# Side-chain replacements in a nanobody against ribonuclease VapC

The target is ribonuclease VapC from a Micrarchaeota archaeon.

Target sequence: MVLVDTSTVIDIGRGKKTAAQTVERAAAGGAPKVSAITLFELASSPRGFDEKTRRMLEAFAIVELSSEAAVEAGAAYRTLRSAGQDISALDSLIAGTALCTNEPLATANARHFQRIPNLRVITY

Starting nanobody, numbered sequentially along the chain: QVQLQESGGGLVQAGGSLRLSCAASGRIDKFARVGWFRQAPGTEREFVAAILVVVDLTYYADSVKGRFTISIDKAKNTVYLQMNSLKPEDTAVYYCAAIRRRNRTSLEYYWGQGTQVTVSS

The two are predicted to dock like this:
Amino acid sequence: MVLVDTSTVIDIGRGKKTAAQTVERAAAGGAPKVSAITLFELASSPRGFDEKTRRMLEAFAIVELSSEAAVEAGAAYRTLRSAGQDISALDSLIAGTALCTNEPLATANARHFQRIPNLRVITY
Amino acid sequence: QVQLQESGGGLVQAGGSLRLSCAASGRIDKFARVGWFRQAPGTEREFVAAILVVVDLTYYADSVKGRFTISIDKAKNTVYLQMNSLKPEDTAVYYCAAIRRRNRTSLEYYWGQGTQVTVSS
Repeated sequence: MVLVDTSTVIDIGRGKKTAAQTVERAAAGGAPKVSAITLFELASSPRGFDEKTRRMLEAFAIVELSSEAAVEAGAAYRTLRSAGQDISALDSLIAGTALCTNEPLATANARHFQRIPNLRVITY
Repeated sequence: QVQLQESGGGLVQAGGSLRLSCAASGRIDKFARVGWFRQAPGTEREFVAAILVVVDLTYYADSVKGRFTISIDKAKNTVYLQMNSLKPEDTAVYYCAAIRRRNRTSLEYYWGQGTQVTVSS
């Protein structure tokens, strides 16, 4: 099982084969997952949540933000900021979701996620 | 409701070719992803090739890239896997699989029964 972040969803939608291959390998025949936070990011982009993106997301299971995931995200956010490292609230919420489901996170940008304790990060 | 049935497996010499077919009992273009997976004895099932149908994106495991080609015939509701330059390590049961969204948080998975491919040296 694998959670993907917004960067990975965008890369797959743009036809990046290495992203799709990496997600498929990590899912190991199971369901690739995407956070509801990613839906927010896609919907809030200047192009909005277009039909192609909606259709493409049918290949992903959408994971809701739980109260447990929100607490995990807050802890990760505080830990990184106290160490002088930046992370966005949205990235921390995606990370908190992966921590709660005990799943690796696939991302095109590992920099912000690699520093989060106990988070397994897959990059391509 | 949808059933997937593979065919085209068999015994082939190394360097040879086989074409696998996967016939679907329903409309295969309604799925988000269709693909092929394989499992050799004593191993976990592994990804071989897939098509993300809505974006028409094909992609492959590194071990088969350049040798295998996946394709889909929507009119016949059939997925194909052309396997060229076969190697003994390609020996496995090959499964056709498809994914469709069931609800907001889950997917429906459809798997075929599998077809044996054996590559002799």

All structures and outcomes here are computed predictions, and none has been measured.

## CDR3 and CDR2 at the target's loops

Ile99Leu, in the binder's CDR3, makes no appreciable difference to the calculation. The isoleucine has no consistent contact with the target, and the leucine only grazes target Ala31 and Ala59. Exchanging these hydrophobic isomers probably matters little at such a marginal contact. The starting sequence remains the best design so far.

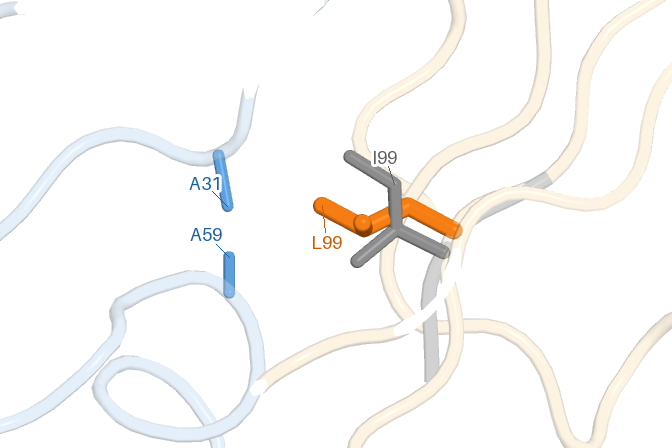
Ile99Leu beside target Ala31 and Ala59, with the old side chain gray, the new one orange and target residues blue. These views use one predicted model apiece and draw its polar contacts as dashes; a bond that most other predictions lack is treated as absent in the text.

Tyr109Arg, also in CDR3, is disfavored by the calculation. The tyrosine lies against target Gly30 and Ala31 and hydrogen-bonds to the Ala31 backbone. Arginine bonds to the backbone of target Gly29 and Gly30 but gives up that packing. This loop of small residues exposes its main chain, which the tyrosine ring seems to cover better than a flexible, charged side chain does. Tyr109 stays.

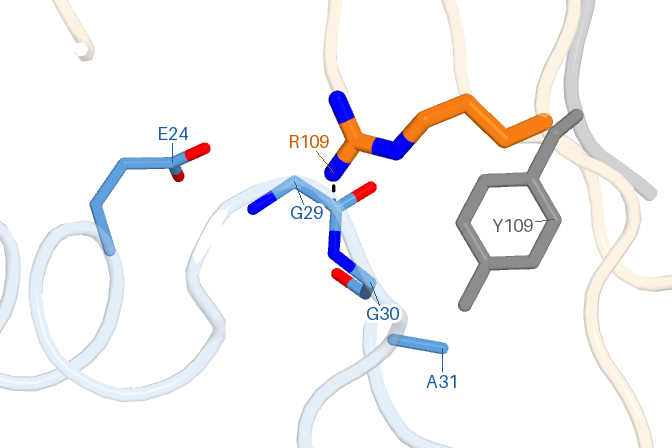
Tyr109Arg with target Glu24, Gly29, Gly30 and Ala31.

The CDR2 replacement Leu57Tyr is strongly disfavored. The leucine rests on target Gly15 and Lys17. Tyrosine packs against target Gly13, Gly15 and Lys52, with hydrogen bonds to Lys52 and the Gly13 backbone. However, it leaves Lys17, and binder Val54 and Val55 both lose touch with target Met56. The new polar contacts apparently do not make up for the lost packing, and the leucine is kept.

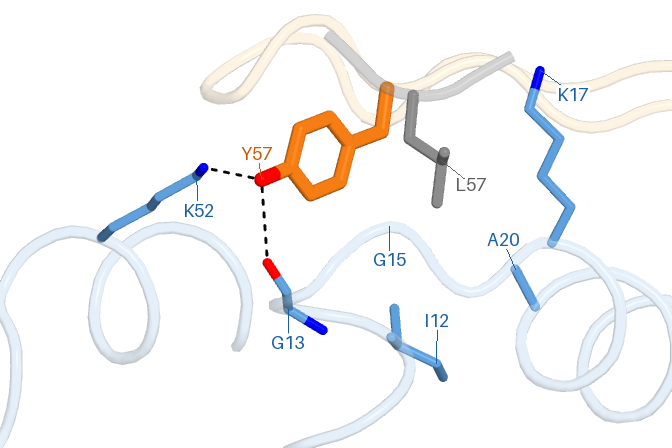
Leu57Tyr with target Ile12, Gly13, Gly15, Lys17, Ala20 and Lys52.

The calculation strongly disfavors Leu107Phe in CDR3. Leucine touches target Ala31, Phe60 and Ala61, and phenylalanine extends this to Glu58 and Ala59. Meanwhile binder Ala32, Val54 and Tyr109 lose packing against target Glu58, Met56 and Ala31, respectively. The rigid ring may find room at its neighbors' expense, so the replacement is dropped.

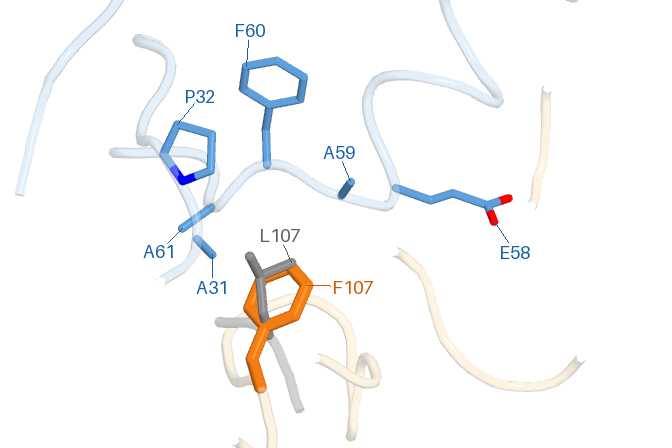
Leu107Phe with target Ala31, Pro32 and Glu58 through Ala61.

Tyr109Trp is disfavored by a wide margin. Tryptophan covers target Gly29 as well as Gly30 and Ala31, but lacks the tyrosine's hydrogen bond to the Ala31 backbone. Farther away, binder Val55 separates from target Lys52 and Met56. Together with the arginine result, this suggests that tyrosine's particular size and shape suit the loop, and that aromatic character alone is not enough. The starting sequence stands.

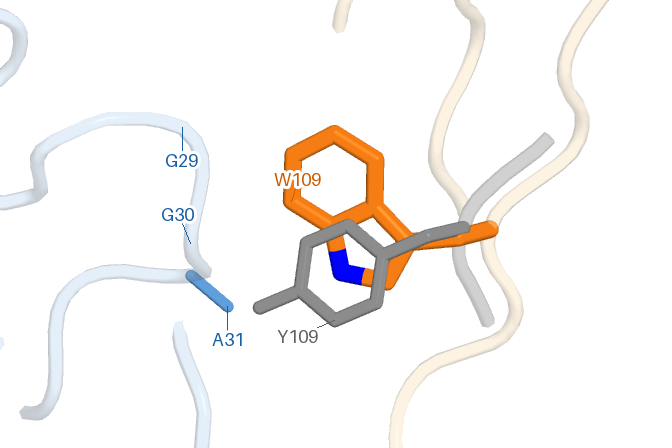
Tyr109Trp with target Gly29, Gly30 and Ala31.

## CDR2 along the target's helices

Leu57Gly is heavily disfavored by the calculation. Removing the side chain ends the packing on target Gly15 and Lys17. Nearby binder Tyr59 now touches Lys17, but loses both its packing and its hydrogen bond with target Glu24. Leucine may therefore help position its neighbor as well as supply a contact, and it is retained.

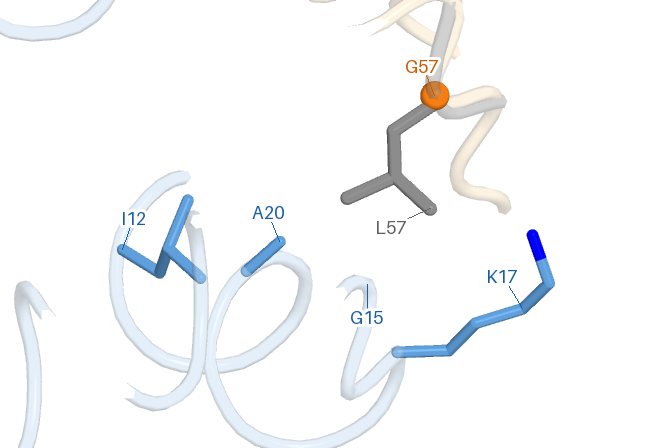
Leu57Gly with target Ile12, Gly15, Lys17 and Ala20.

Val55Ile, in CDR2, is favored by the calculation. Valine packs against target Lys52 and Met56, and isoleucine keeps both while also reaching Gly13. Its extra carbon plausibly fills space between these helical residues, where methionine and the hydrocarbon stem of lysine offer nonpolar surface. This becomes the best design so far, and Ile55 is carried forward.

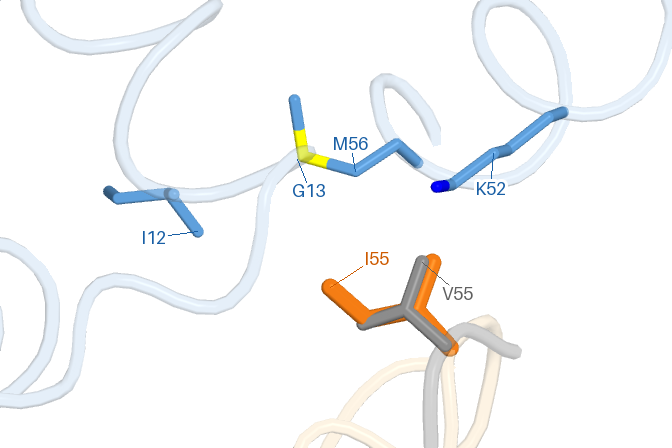
Val55Ile with target Ile12, Gly13, Lys52 and Met56.

Next door, Val54Pro is favored over the Val55Ile design. Proline preserves the valine's packing on target Arg55 and Met56, and its backbone gains a hydrogen bond to that arginine. Binder Leu52 also meets target Met56, and the backbone of binder Thr58 bonds to target Lys17. Proline restricts backbone rotation, so it may hold CDR2 in a shape that fits these helices. The best design so far now carries Val54Pro/Val55Ile.

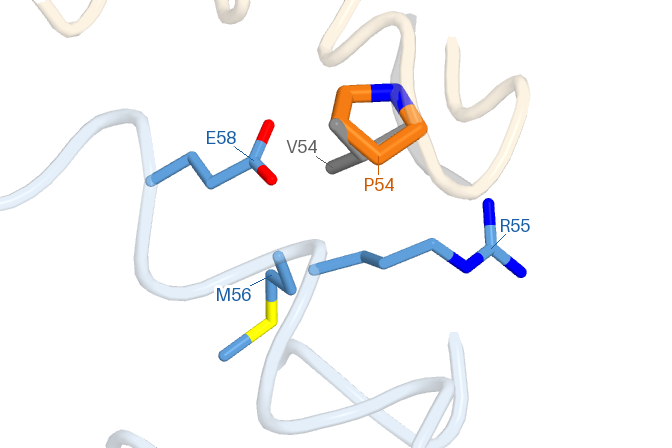
Val54Pro with target Arg55, Met56 and Glu58.

## CDR3 at the target's strand

Leu107Tyr is disfavored relative to that design, in which the leucine packs only against target Ala61. Tyrosine adds target Ala31 and Phe60 and hydrogen-bonds to the backbone of Phe60 and Ala61. Binder Arg101, however, loses its own bond to the Phe60 backbone, while binder Leu52 and Trp111 come away from target Met56 and Gly29. As with phenylalanine, a ring here seems to displace other contacts. Leu107 is kept.

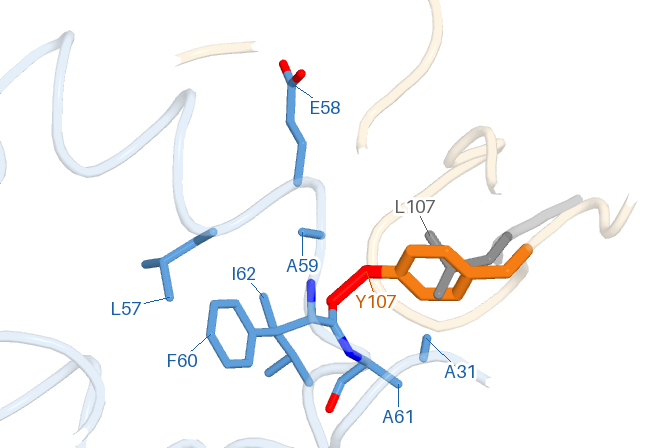
Leu107Tyr with target Ala31 and Leu57 through Ile62.

## CDR2 around target Ile12 and Lys17

The calculation strongly disfavors Leu57Gln. The amide forms a hydrogen bond to the backbone of target Ile12, but the packing on target Gly15 and Lys17 disappears. Tyrosine, glycine and glutamine all give up the Lys17 contact, which suggests that leucine's nonpolar fit against that residue matters. The replacement is not adopted.

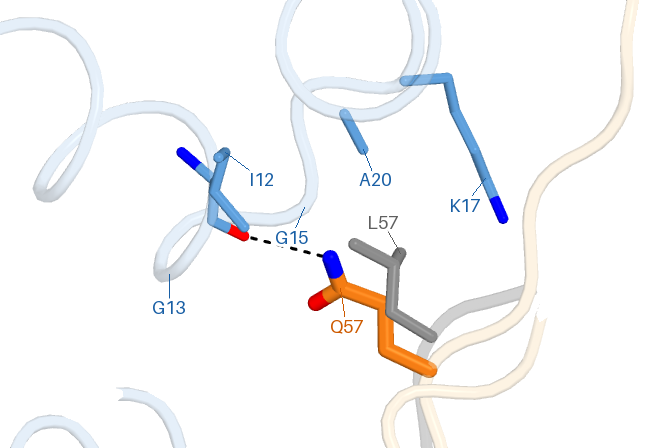
Leu57Gln with target Ile12, Gly13, Gly15, Lys17 and Ala20.

Ile55Arg is disfavored by a large margin. In the best design so far, the isoleucine nestles against target Ile12, Lys52 and Met56. With arginine, the complex has no reliable predicted arrangement, so no new contacts can be described. A long, positive side chain is probably ill-suited to a hydrophobic patch bordered by a lysine. Ile55 remains.

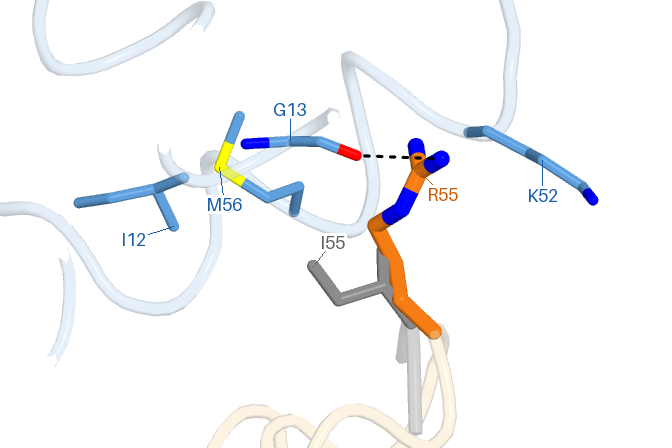
Ile55Arg with target Ile12, Gly13, Lys52 and Met56.

Ile55Leu leaves the calculation essentially unchanged. Leucine keeps the isoleucine's contacts with target Ile12, Lys52 and Met56 and adds Gly13. The site appears to accept either branching pattern in an aliphatic side chain of this size. With no clear gain, the isoleucine stays.

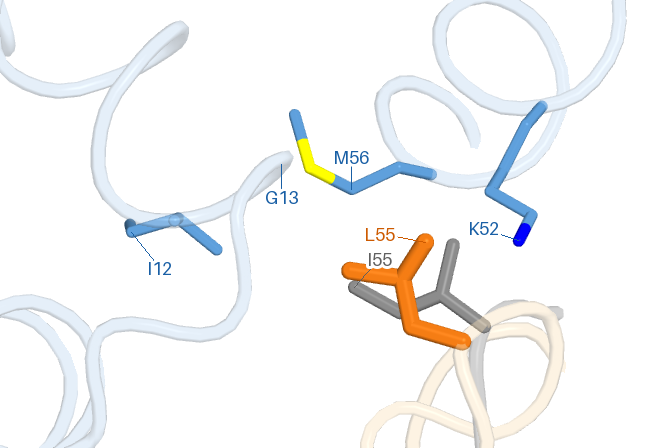
Ile55Leu with target Ile12, Gly13, Lys52 and Met56.

## The regions of target Glu24 and Ala61

Arg33Ser, in CDR1, is disfavored by the calculation. The arginine packs against target Glu24 and forms a salt bridge with it, whereas the short serine merely brushes target Ala59. Binder Phe37 and Trp111 also leave target Gly29, and binder Ile99 leaves target Ala31. New contacts by binder Thr58 and Arg101 apparently cannot offset these losses and the missing charge pair. Arg33 is retained.

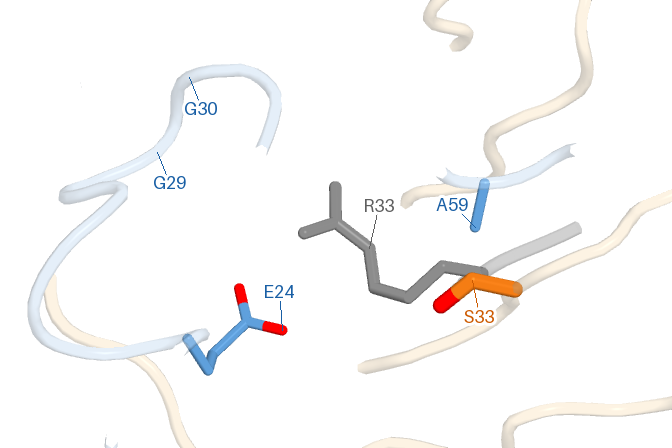
Arg33Ser with target Glu24, Gly29, Gly30 and Ala59.

Tyr59Lys, in CDR2, is strongly disfavored. The tyrosine lies on target Ala20 and Glu24 and hydrogen-bonds to the glutamate. Lysine could in principle pair with that acid, yet the prediction finds no dependable placement for the binder. The ring's flat contact with the helix may count for more than a complementary charge, and Tyr59 stays.

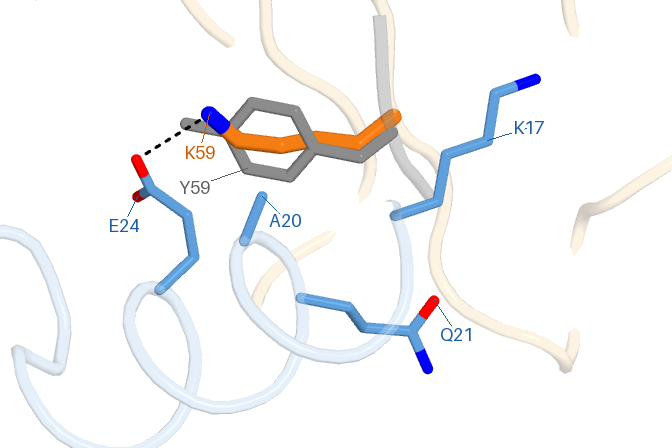
Tyr59Lys with target Lys17, Ala20, Gln21 and Glu24.

For Leu107Ile in CDR3, the calculation shows no clear preference. Isoleucine keeps the leucine's contact with target Ala61 and adds Ala31, and no contacts change elsewhere. Unlike the two aromatic residues, it seems compact enough to leave its neighbors in place. The best design so far keeps its leucine.

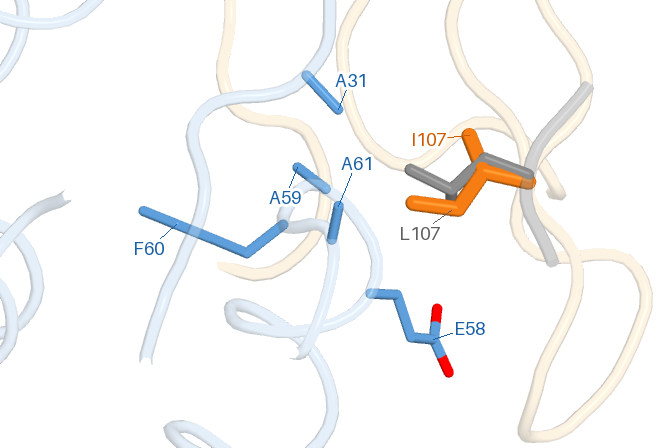
Leu107Ile with target Ala31 and Glu58 through Ala61.

The calculation heavily disfavors Tyr59Arg. As with lysine, the modelled complex is too uncertain to show what succeeds the tyrosine's contacts with target Ala20 and Glu24. Both basic residues remove the ring and bring positive charge near target Lys17, and either effect could contribute. The replacement is discarded.

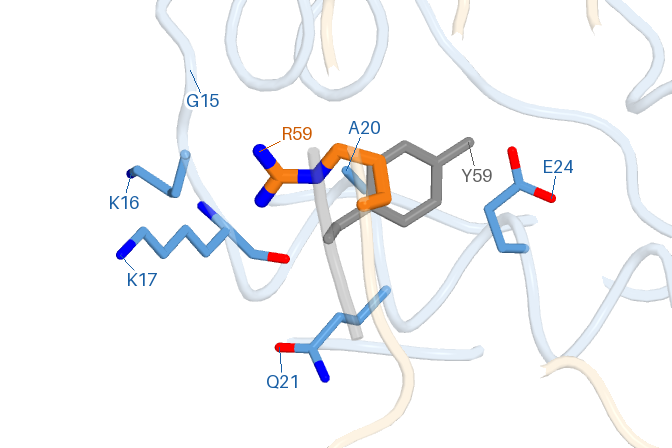
Tyr59Arg with target Gly15, Lys16, Lys17, Ala20, Gln21 and Glu24.

## The interface as a whole

The best design overall is Val54Pro/Val55Ile. The calculation strongly favors it over the starting nanobody, and its interface is predicted with confidence.

Final sequence: QVQLQESGGGLVQAGGSLRLSCAASGRIDKFARVGWFRQAPGTEREFVAAILVPIDLTYYADSVKGRFTISIDKAKNTVYLQMNSLKPEDTAVYYCAAIRRRNRTSLEYYWGQGTQVTVSS

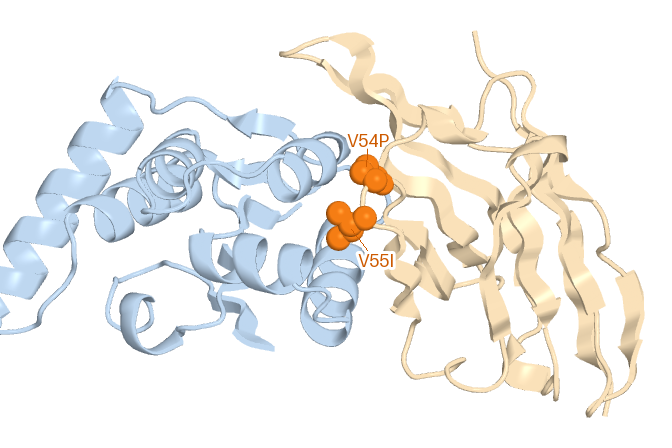
The whole final complex, with the target pale blue, the binder pale orange and the side chains that differ from the start as orange spheres.

The predictions favor a close, nonpolar fit between CDR2 and the target's helices. That means proline at binder position 54, against target Arg55 and Met56, and isoleucine or leucine at 55, against target Ile12, Lys52 and Met56. At binder position 57, leucine on target Gly15 and Lys17 is preferred to every alternative tried.

Around target Glu24, the predictions favor a salt bridge from binder Arg33, together with the ring and hydroxyl of binder Tyr59. In CDR3, they prefer tyrosine at 109 over the target's glycine-rich loop and a compact aliphatic residue at 107 beside target Ala61, while 99 accepts isoleucine or leucine. Binder Arg101 hydrogen-bonds to the backbone of target Leu57, Glu58 and Phe60, although no replacement tests its importance.

The changes to avoid in the binder, by these predictions, are positive charge at 55, 59 or 109, aromatic rings at 57 or 107, tryptophan at 109, glycine or glutamine at 57, and serine at 33. Extra contacts at one position tend not to be favored when they cost existing packing there or elsewhere.